Substitutions in a minibinder against ResA

The target is the thiol-disulfide oxidoreductase ResA from Alteromonadaceae.

Target sequence: MIFISSLAHAAEPDAPTKAKLKMAPQWSLFDAQGNEVKSSDFKGKPLVIHFWATWCPYCKKLQPGLDKLYKKYQAQGLQMIAISSLEEEDAKPQEELTARGISFKTLINGDKVGMEKFFVSGTPTTFFINAQGQVVVATRLSDPNDPRLEQVVKSLLPN

Starting binder sequence: QEFDIDEQYAAFREMLRELEEEVDLSDHAELRRQTKAKLKARGLEGYFPTNPELVLRLIELVKKQ

Predicted structure:
């Protein structure tokens, strides 16, 4: 059976490699205080990007789980940032994260970046990006306790 | 376990095209009703906005691509 890969060449060509991962797009956005944050600020560091909106109940469910991972691994270089998009005019996404005790910050007005560069069609959508700037996983998982979230985060970190 | 973002984007664009074809976009109450119905039919409630102004912004963003 070729599945065991004992046959010549059947299992080796085209096996997934790190080189087949897509590069994350370049972007620039602002936080709620008006500070510019660019994708280039995270160069060489593992990055989790969480796309969300204040009206999204599944985002609110997920955020404490992401925050736990951020707190656990930030000393090992893990970067984490949210991007709020598709908000109503009076939305206050940073205040909502702060009020819930979430320690990573959110960028705002992410509609164009999310739709046009990341092709985000719904929330939550979370991108896991390695230190080389490649998207390892993009997921709409919303269970804050899903073990796959930590498994992916650990895969981004140095040995 | 991985999410196929490209497939979801295609399905979402199709939903927005249906709304634009079937609904008078100036009728915000009807746009909200039809958006909710289409999301429910797809099992996507809570993942996408239903506010008509946001839906209209999404329609415009998709057209620019």
């Amino acid at each position: 059976m070729i599945f065991i890969s004992s046959l010549a060449h059947a299992a080796e060509p085209d096996a997934p490699t790190k080189a087949k991962l897509k590069m994350a797009p370049q972007w620039s956005l602002f936080d709620a205080q008006g500070n510019e944050v660019k994708s280039s600020d995270f160069k060489g560091k593992p990055l989790v990007i969480h796309f969300w909106a204040t009206w999204c109940p599944y985002c609110k469910k997920l955020q404490p789980g992401l925050d736990k991972l951020y707190k656990k691994y930030q000393a090992q270089g893990l970067q984490m940032i949210a991007i709020s998009s598709l908000e109503e005019e009076d939305a206050k996404p940073q205040e909502e994260l702060t009020a819930r005790g979430i320690s990573f910050k959110t960028l705002i007005n992410g509609d164009k970046v999310g739709m046009e560069k990341f092709f985000v069609s719904g929330t939550p959508t979370t991108f896991f990006i390695n230190a080389q700037g490649q998207v390892v996983v993009a997921t709409r998982l919303s269970d804050p306790n899903d073990p796959r979230l930590e498994q992916v985060v650990k895969s981004l970190l140095p040995n | 376990q991985e999410f196929d973002i490209d497939e979801q984007y295609a399905a979402f664009r199709e939903m927005l095209r249906e709304l634009e074809e079937e609904v008078d976009l100036s009728d915000h109450a009807e746009l909200r009703r039809q958006t909710k119905a289409k999301l429910k039919a797809r099992g996507l409630e809570g993942y996408f906005p239903t506010n008509p102004e946001l839906v209209l912004r999404l329609i415009e963003l998709v057209k620019k691509q």

All structures and binding outcomes here are computed, with each verdict resting on a predicted interface and none on a measurement.

Q: The starting binder is the baseline. Its Arg57, in helix 3, forms a salt bridge with the target's Asp111 and a hydrogen bond to the backbone of the target's Glu87. What does R57Q do?

A: It is predicted to destabilize the complex, and the baseline stays. Gln57 finds no steady partner, and the binder's Leu61 and Gln65 lose some packing. Glutamine is shorter and neutral, so it probably cannot replace arginine between two acidic residues.

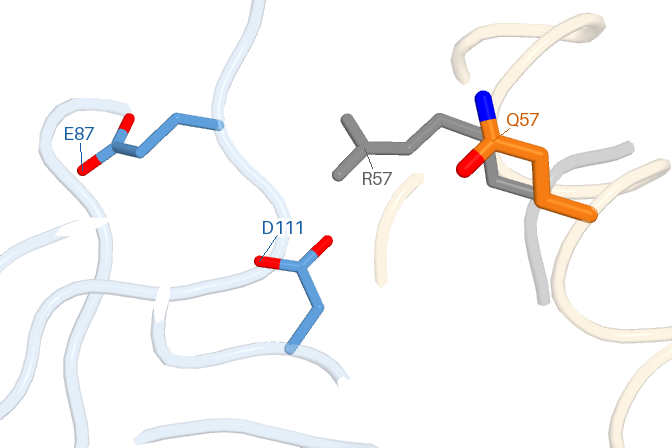
R57Q near the target's Glu87 and Asp111, with the old side chain in gray, the new one in orange and target residues in blue. Each close-up shows one of several predicted models, with close polar atoms joined by dashes; the text follows the consensus of the predictions, so the two can differ.

Q: In binder helix 1, Phe12 rests against the target's Met115 and Ser121. How does F12Y compare with the baseline?

A: Predicted affinity is lower, so Phe12 stays. The binder shifts, and Tyr12 touches the target's Ser121 but no longer Met115. The added hydroxyl may be hard to accommodate beside the nonpolar methionine.

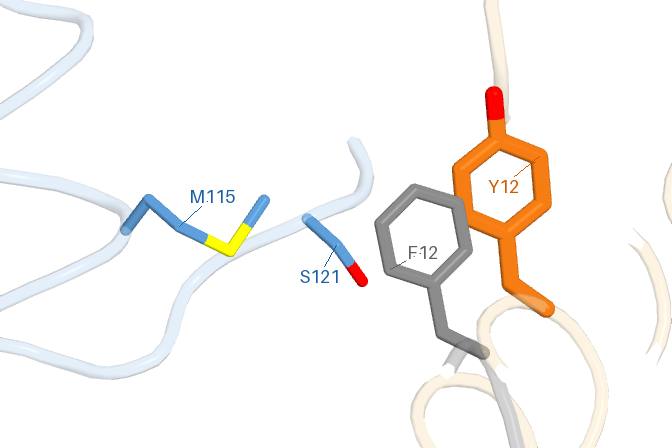
F12Y with the target's Met115 and Ser121.

Q: Gln8, also in binder helix 1, hydrogen-bonds to the target's Arg140. What follows from Q8Y?

A: The substitution is predicted to destabilize the complex greatly and is dropped. The model cannot place this design reliably, so its contacts are unknown. A rigid ring may be too bulky for a site that suits a flexible amide.

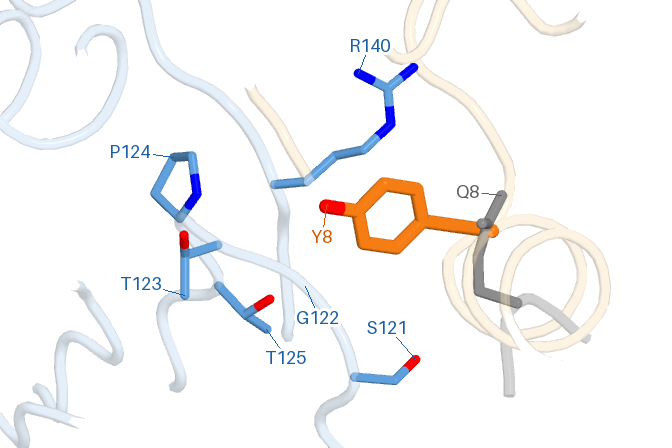
Q8Y with the target's Ser121 to Thr125 and Arg140.

Q: R57A puts a methyl side chain in place of the binder arginine that reaches the target's Glu87 and Asp111. How does this design fare?

A: Its predicted affinity is lower, and the baseline is unchanged. No dependable binding arrangement emerges to inspect. Since both glutamine and alanine fall short, arginine's charge and reach are likely what this position needs.

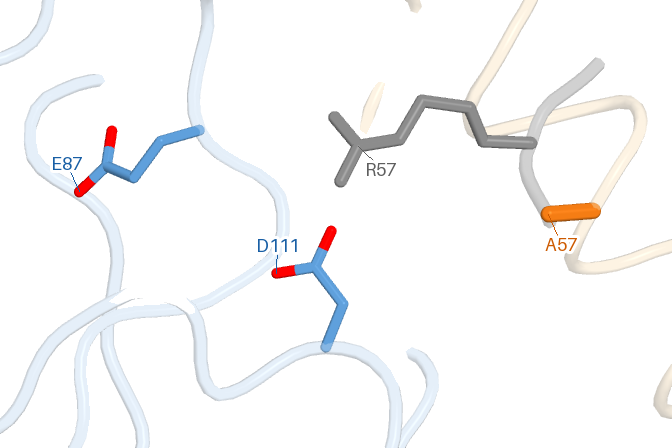
R57A with the target's Glu87 and Asp111.

Q: Pro49, in the binder loop before helix 3, lies against the target's Trp55 and Leu86. What is the effect of P49L?

A: Predicted affinity falls sharply, so Pro49 remains. The design's position on the target is too uncertain to read. Leucine is also hydrophobic, which suggests that proline contributes a compact shape or holds the loop in a useful conformation.

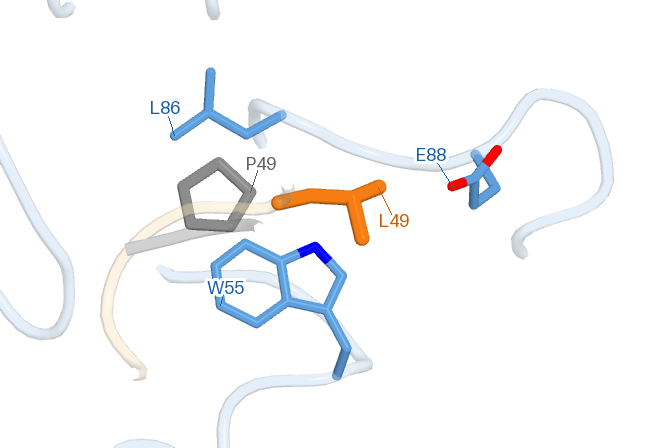
P49L with the target's Trp55, Leu86 and Glu88.

Q: The binder's first residue, Gln1, touches and hydrogen-bonds to the target's Arg148. What happens with Q1S?

A: It is predicted to stabilize the complex and becomes the baseline. Ser1 makes no lasting contact, but the neighboring Glu2 now forms backbone hydrogen bonds with the target's Thr139 and Arg140 and leans on its Leu141. A smaller first residue apparently lets the binder's tail settle along this stretch.

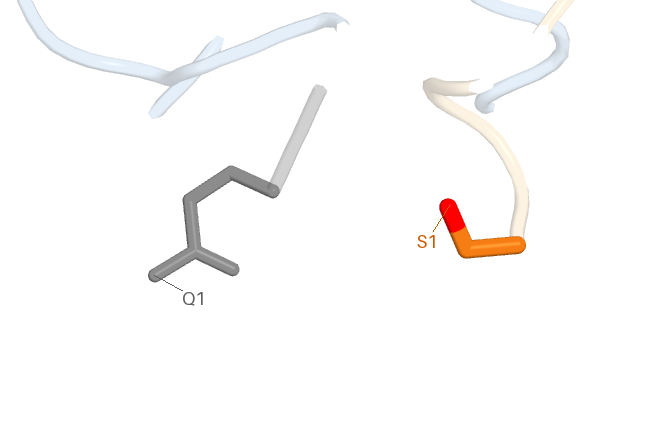
Q1S, with the old binder superimposed on the new pose and no target residue near enough to draw.

Q: The binder's loop residue Gly46 only grazes the target's Trp55, Cys56, Pro57, Tyr58 and Thr123. How does adding G46A to the Q1S baseline turn out?

A: Predicted affinity is much lower, and glycine is retained. Ala46 meets the target's Tyr58, while the binder's Tyr47 leaves the target's Tyr58 and Pro124 for Arg140. Even a methyl group seems to disturb this loop, through crowding or by restricting a backbone shape that glycine allows.

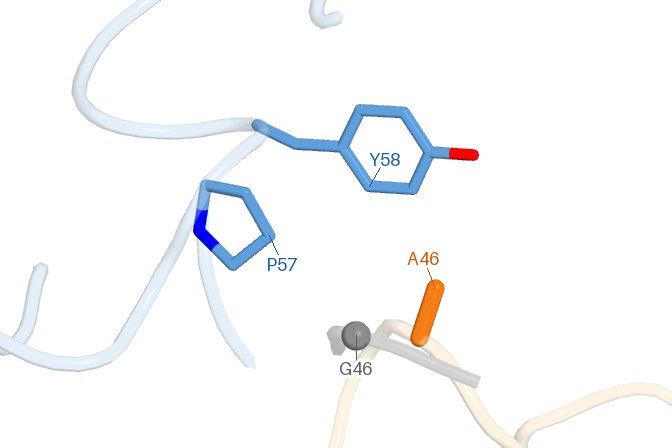
G46A with the target's Pro57 and Tyr58.

Q: The binder's Tyr47 sits against the target's Tyr58 and Pro124, and its backbone hydrogen-bonds to that of the target's Thr123. What does Y47R change?

A: Predicted affinity is higher, making Q1S+Y47R the baseline. Arg47 keeps the backbone bond and lies along the target's Tyr58 and Thr123. It also hydrogen-bonds to the target's Ser142 and the backbone of Arg140. Its long stem probably stands in for the ring, while its tip reaches additional acceptors.

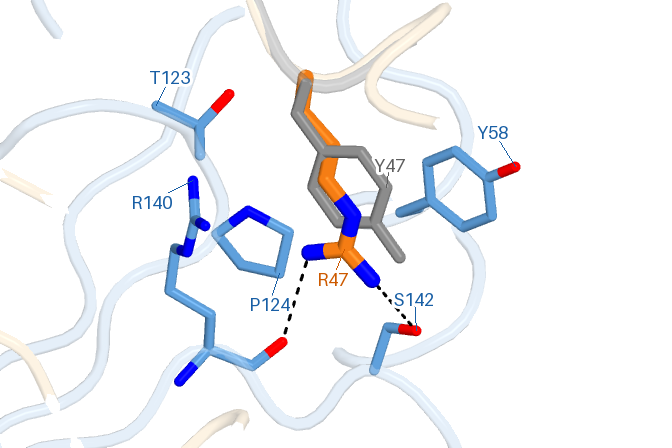
Y47R with the target's Tyr58, Thr123, Pro124, Arg140 and Ser142.

Q: The binder's Arg47 now spans the target's Tyr58, Thr123, Arg140 and Ser142. How does R47N compare?

A: It is predicted to destabilize the complex severely and is set aside. Asn47 bonds only to the backbone of the target's Thr123, and the binder's Glu2 loses its backbone bonds. Asparagine appears too short to cover the target's Tyr58 or reach Ser142.

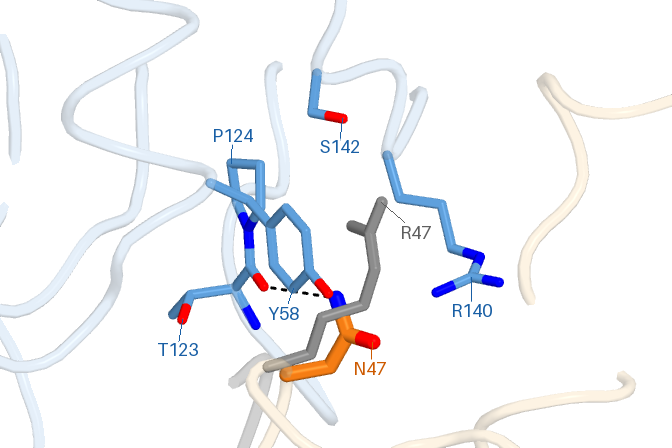
R47N with the target's Tyr58, Thr123, Arg140 and Ser142.

Q: In binder helix 3, Leu54 fits against the target's Leu86 and Glu87. What comes of L54G?

A: A large drop in predicted affinity leaves the baseline as it is. Gly54 scarcely reaches the target's Leu86, and the binder's distant Glu2 loses its hold too. Glycine removes hydrophobic surface and tends to weaken helices, and either effect could contribute.

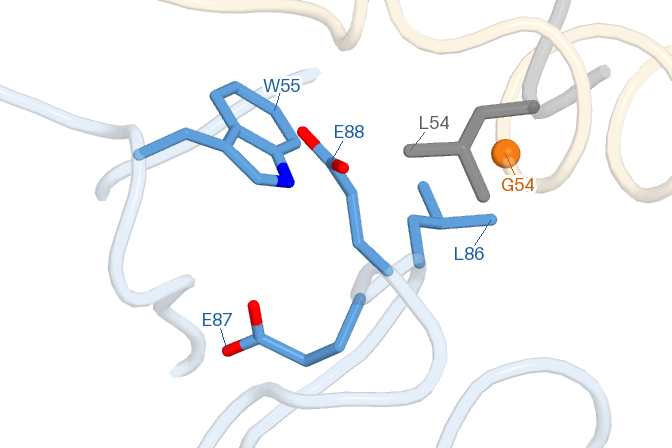
L54G with the target's Trp55, Leu86, Glu87 and Glu88.

Q: Farther along binder helix 3, Leu61 contacts the target's Asp111 and Met115. What does L61R do?

A: Predicted affinity is lower, so Leu61 stays. Arg61 keeps those contacts, touches the target's Lys112 and forms a salt bridge with its Glu116. The added contacts do not explain the loss, though a positive charge near that lysine, or poorer coverage of the methionine, might offset them.

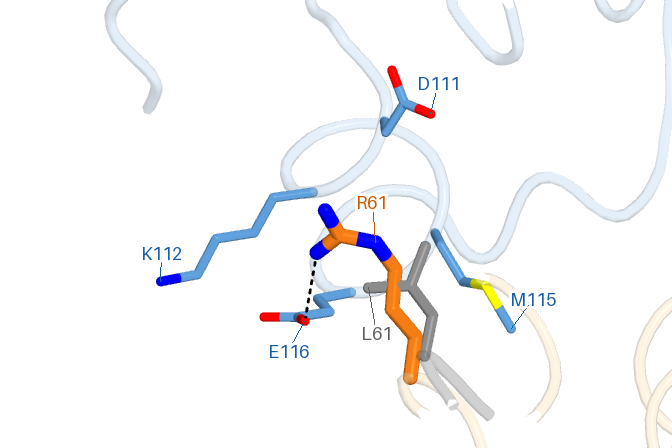
L61R with the target's Asp111, Lys112, Met115 and Glu116.

Q: The binder's loop residue Glu45 just brushes the target's Tyr58. What is the result of E45Q?

A: Predicted affinity is essentially unchanged, and the substitution is not adopted. Gln45 makes the same glancing contact, so the charge at this peripheral position seems to matter little.

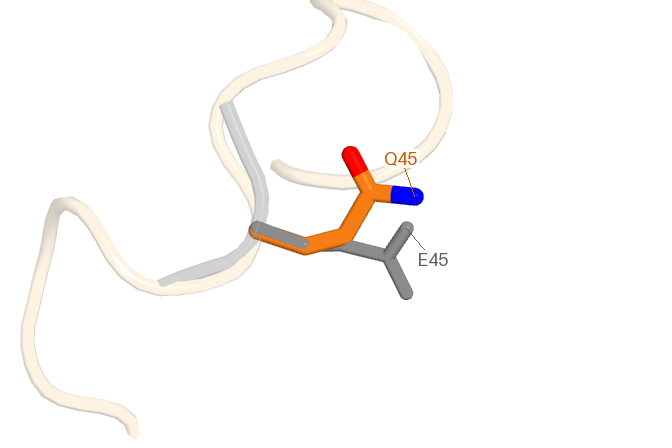
E45Q, with no target residue close enough to be drawn.

Q: R47E reverses the charge of the binder residue that lies on the target's Tyr58 and Thr123 and bonds to its Ser142 and Arg140 backbone. How does it fare?

A: The design has far lower predicted affinity, and Arg47 stays. Glu47 keeps the target's Tyr58 contact and Thr123 backbone bond, and even forms a salt bridge with Arg140. However, it loses the bonds to the target's Ser142 and Arg140 backbone. Together with the tyrosine and asparagine results, this suggests that a long hydrogen-bond donor matters more here than pairing charges.

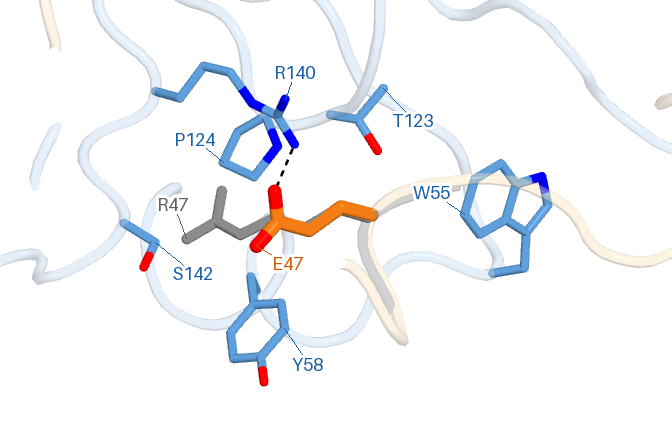
R47E with the target's Tyr58, Thr123, Arg140 and Ser142.

Q: The binder's Glu2 makes backbone hydrogen bonds with the target's Thr139 and Arg140 and touches its Arg140 and Leu141. What follows from E2D?

A: The predicted stability of the complex stays about the same, and Glu2 is kept. Asp2 gives up packing against the target's Arg140 but preserves the hydrogen bonds and the Leu141 contact. Those bonds use the binder's main chain, which probably explains why a shorter side chain is tolerated.

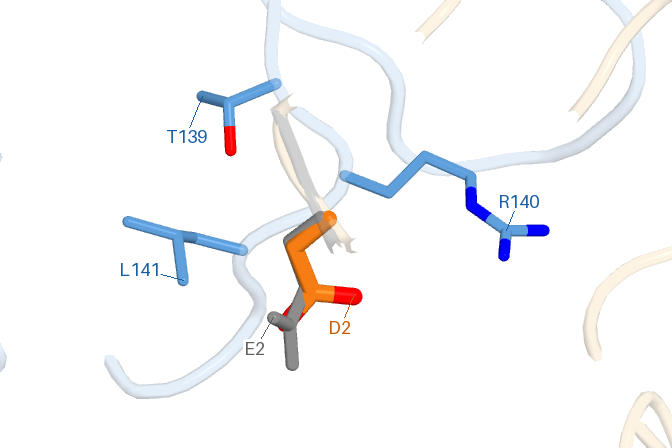
E2D with the target's Thr139, Arg140 and Leu141.

Q: Leu58, in binder helix 3, nestles against the target's Leu86. What happens with L58N?

A: It is predicted to destabilize the complex strongly and is not carried forward. Asn58 hydrogen-bonds to the target's Ser121, but the binder moves. Its Gln8 loses the bond to the target's Arg140, and its Phe12 leaves the target's Met115. The polar contact seems a poor exchange for hydrophobic packing that helps position the binder.

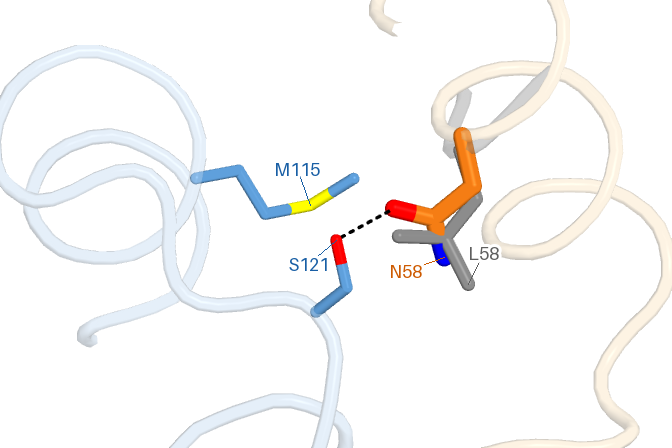
L58N with the target's Met115 and Ser121, the old binder overlaid on the new pose.

Q: In the baseline, Tyr9 of binder helix 1 covers the target's Met115, Phe119, Val120 and Ser121. How does Y9L compare?

A: Predicted affinity drops steeply, so Tyr9 remains. Leu9 only skims the target's Ser121, and the binder's Glu2 loses its bonds and its contact with the target's Leu141. Leucine probably lacks the reach and broad face needed for this patch.

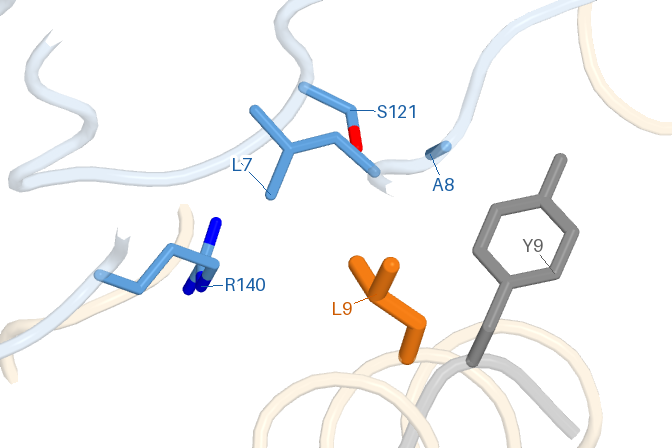
Y9L with the target's Leu7, Ala8, Ser121 and Arg140.

Q: The binder's loop residue Phe48 lies over the target's Ser121 and Gly122. What is the effect of F48L?

A: Predicted affinity is much higher, and Q1S+Y47R+F48L becomes the baseline. Leu48 touches the same residues. Elsewhere, the binder's Ile5 gains contact with the target's Phe119 and its Gln8 gains a backbone hydrogen bond to the target's Ser121, while its Gln65 loses a bond to the target's Met115. The smaller side chain may let helix 1 sit more snugly.

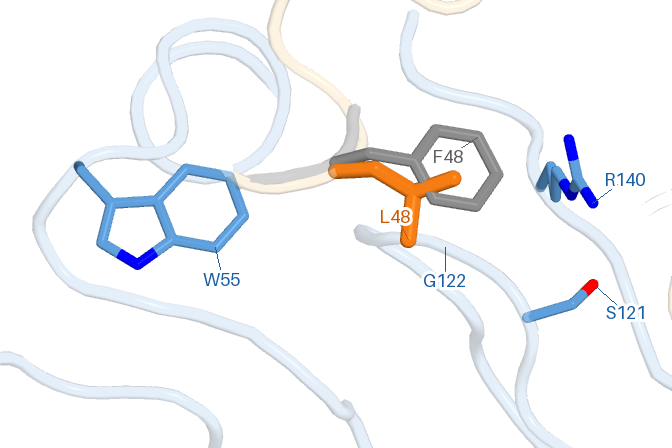
F48L with the target's Trp55, Ser121, Gly122 and Arg140.

Q: The binder's loop residue Asn51 hydrogen-bonds to the target's Glu88. What does N51D do?

A: This substitution is predicted to destabilize the complex, so Asn51 is retained. Asp51 places a negative charge beside the target's Glu88, and the binder's Leu61 loses contact with the target's Asp111. Replacing a hydrogen-bond donor with a repelling charge is the likely cause.

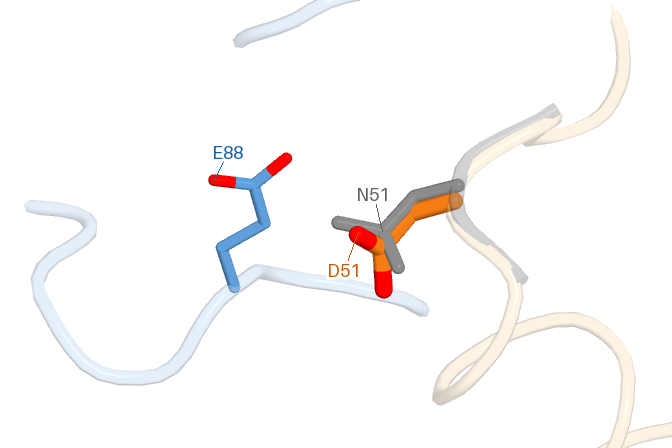
N51D with the target's Glu88.

The best design overall is Q1S+Y47R+F48L. Its predicted affinity is far higher than that of the starting binder, and its interface is modelled with confidence.

Final binder sequence: SEFDIDEQYAAFREMLRELEEEVDLSDHAELRRQTKAKLKARGLEGRLPTNPELVLRLIELVKKQ

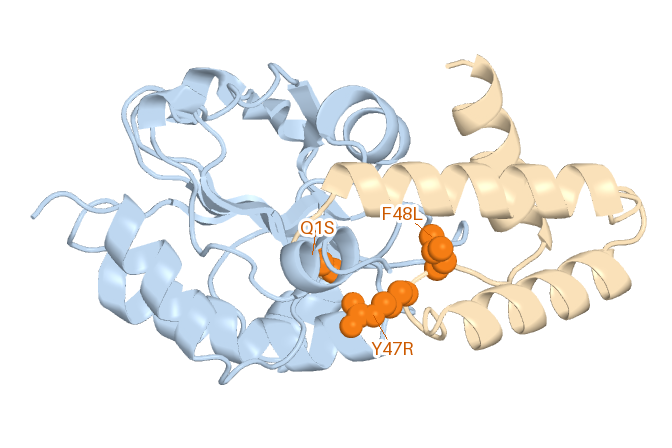
The whole final complex, with the target in pale blue, the binder in pale orange and the side chains that differ from the start as orange spheres.

Against this target, the predictions favor a hydrophobic center with well-matched polar contacts around it. The binder's Tyr9 and Phe12 supply aromatic rings for the target's Met115 to Ser121 surface, and leucines at binder positions 54, 58 and 61 cover the target's Leu86 and Met115. The binder loop does best with glycine at 46, leucine at 48 and proline at 49. Its position 47 favors arginine, which reaches the target's Ser142 and Arg140 backbone.

The target's acidic Glu88 and Asp111 are suited by a neutral donor at binder position 51 and arginine at 57, and its Arg140 by glutamine at binder position 8. A small first residue appears to help the binder's tail pair with the target's Thr139 and Arg140, while binder positions 2 and 45 tolerate the conservative changes tried.

The predictions argue against extra bulk at binder positions 8, 46 and 48, added polarity at 12, 58 and 61, smaller side chains at 9, 54 and 57, and negative charge at 47 and 51. A new salt bridge or hydrogen bond does not by itself raise predicted affinity, especially when it costs packing or other bonds.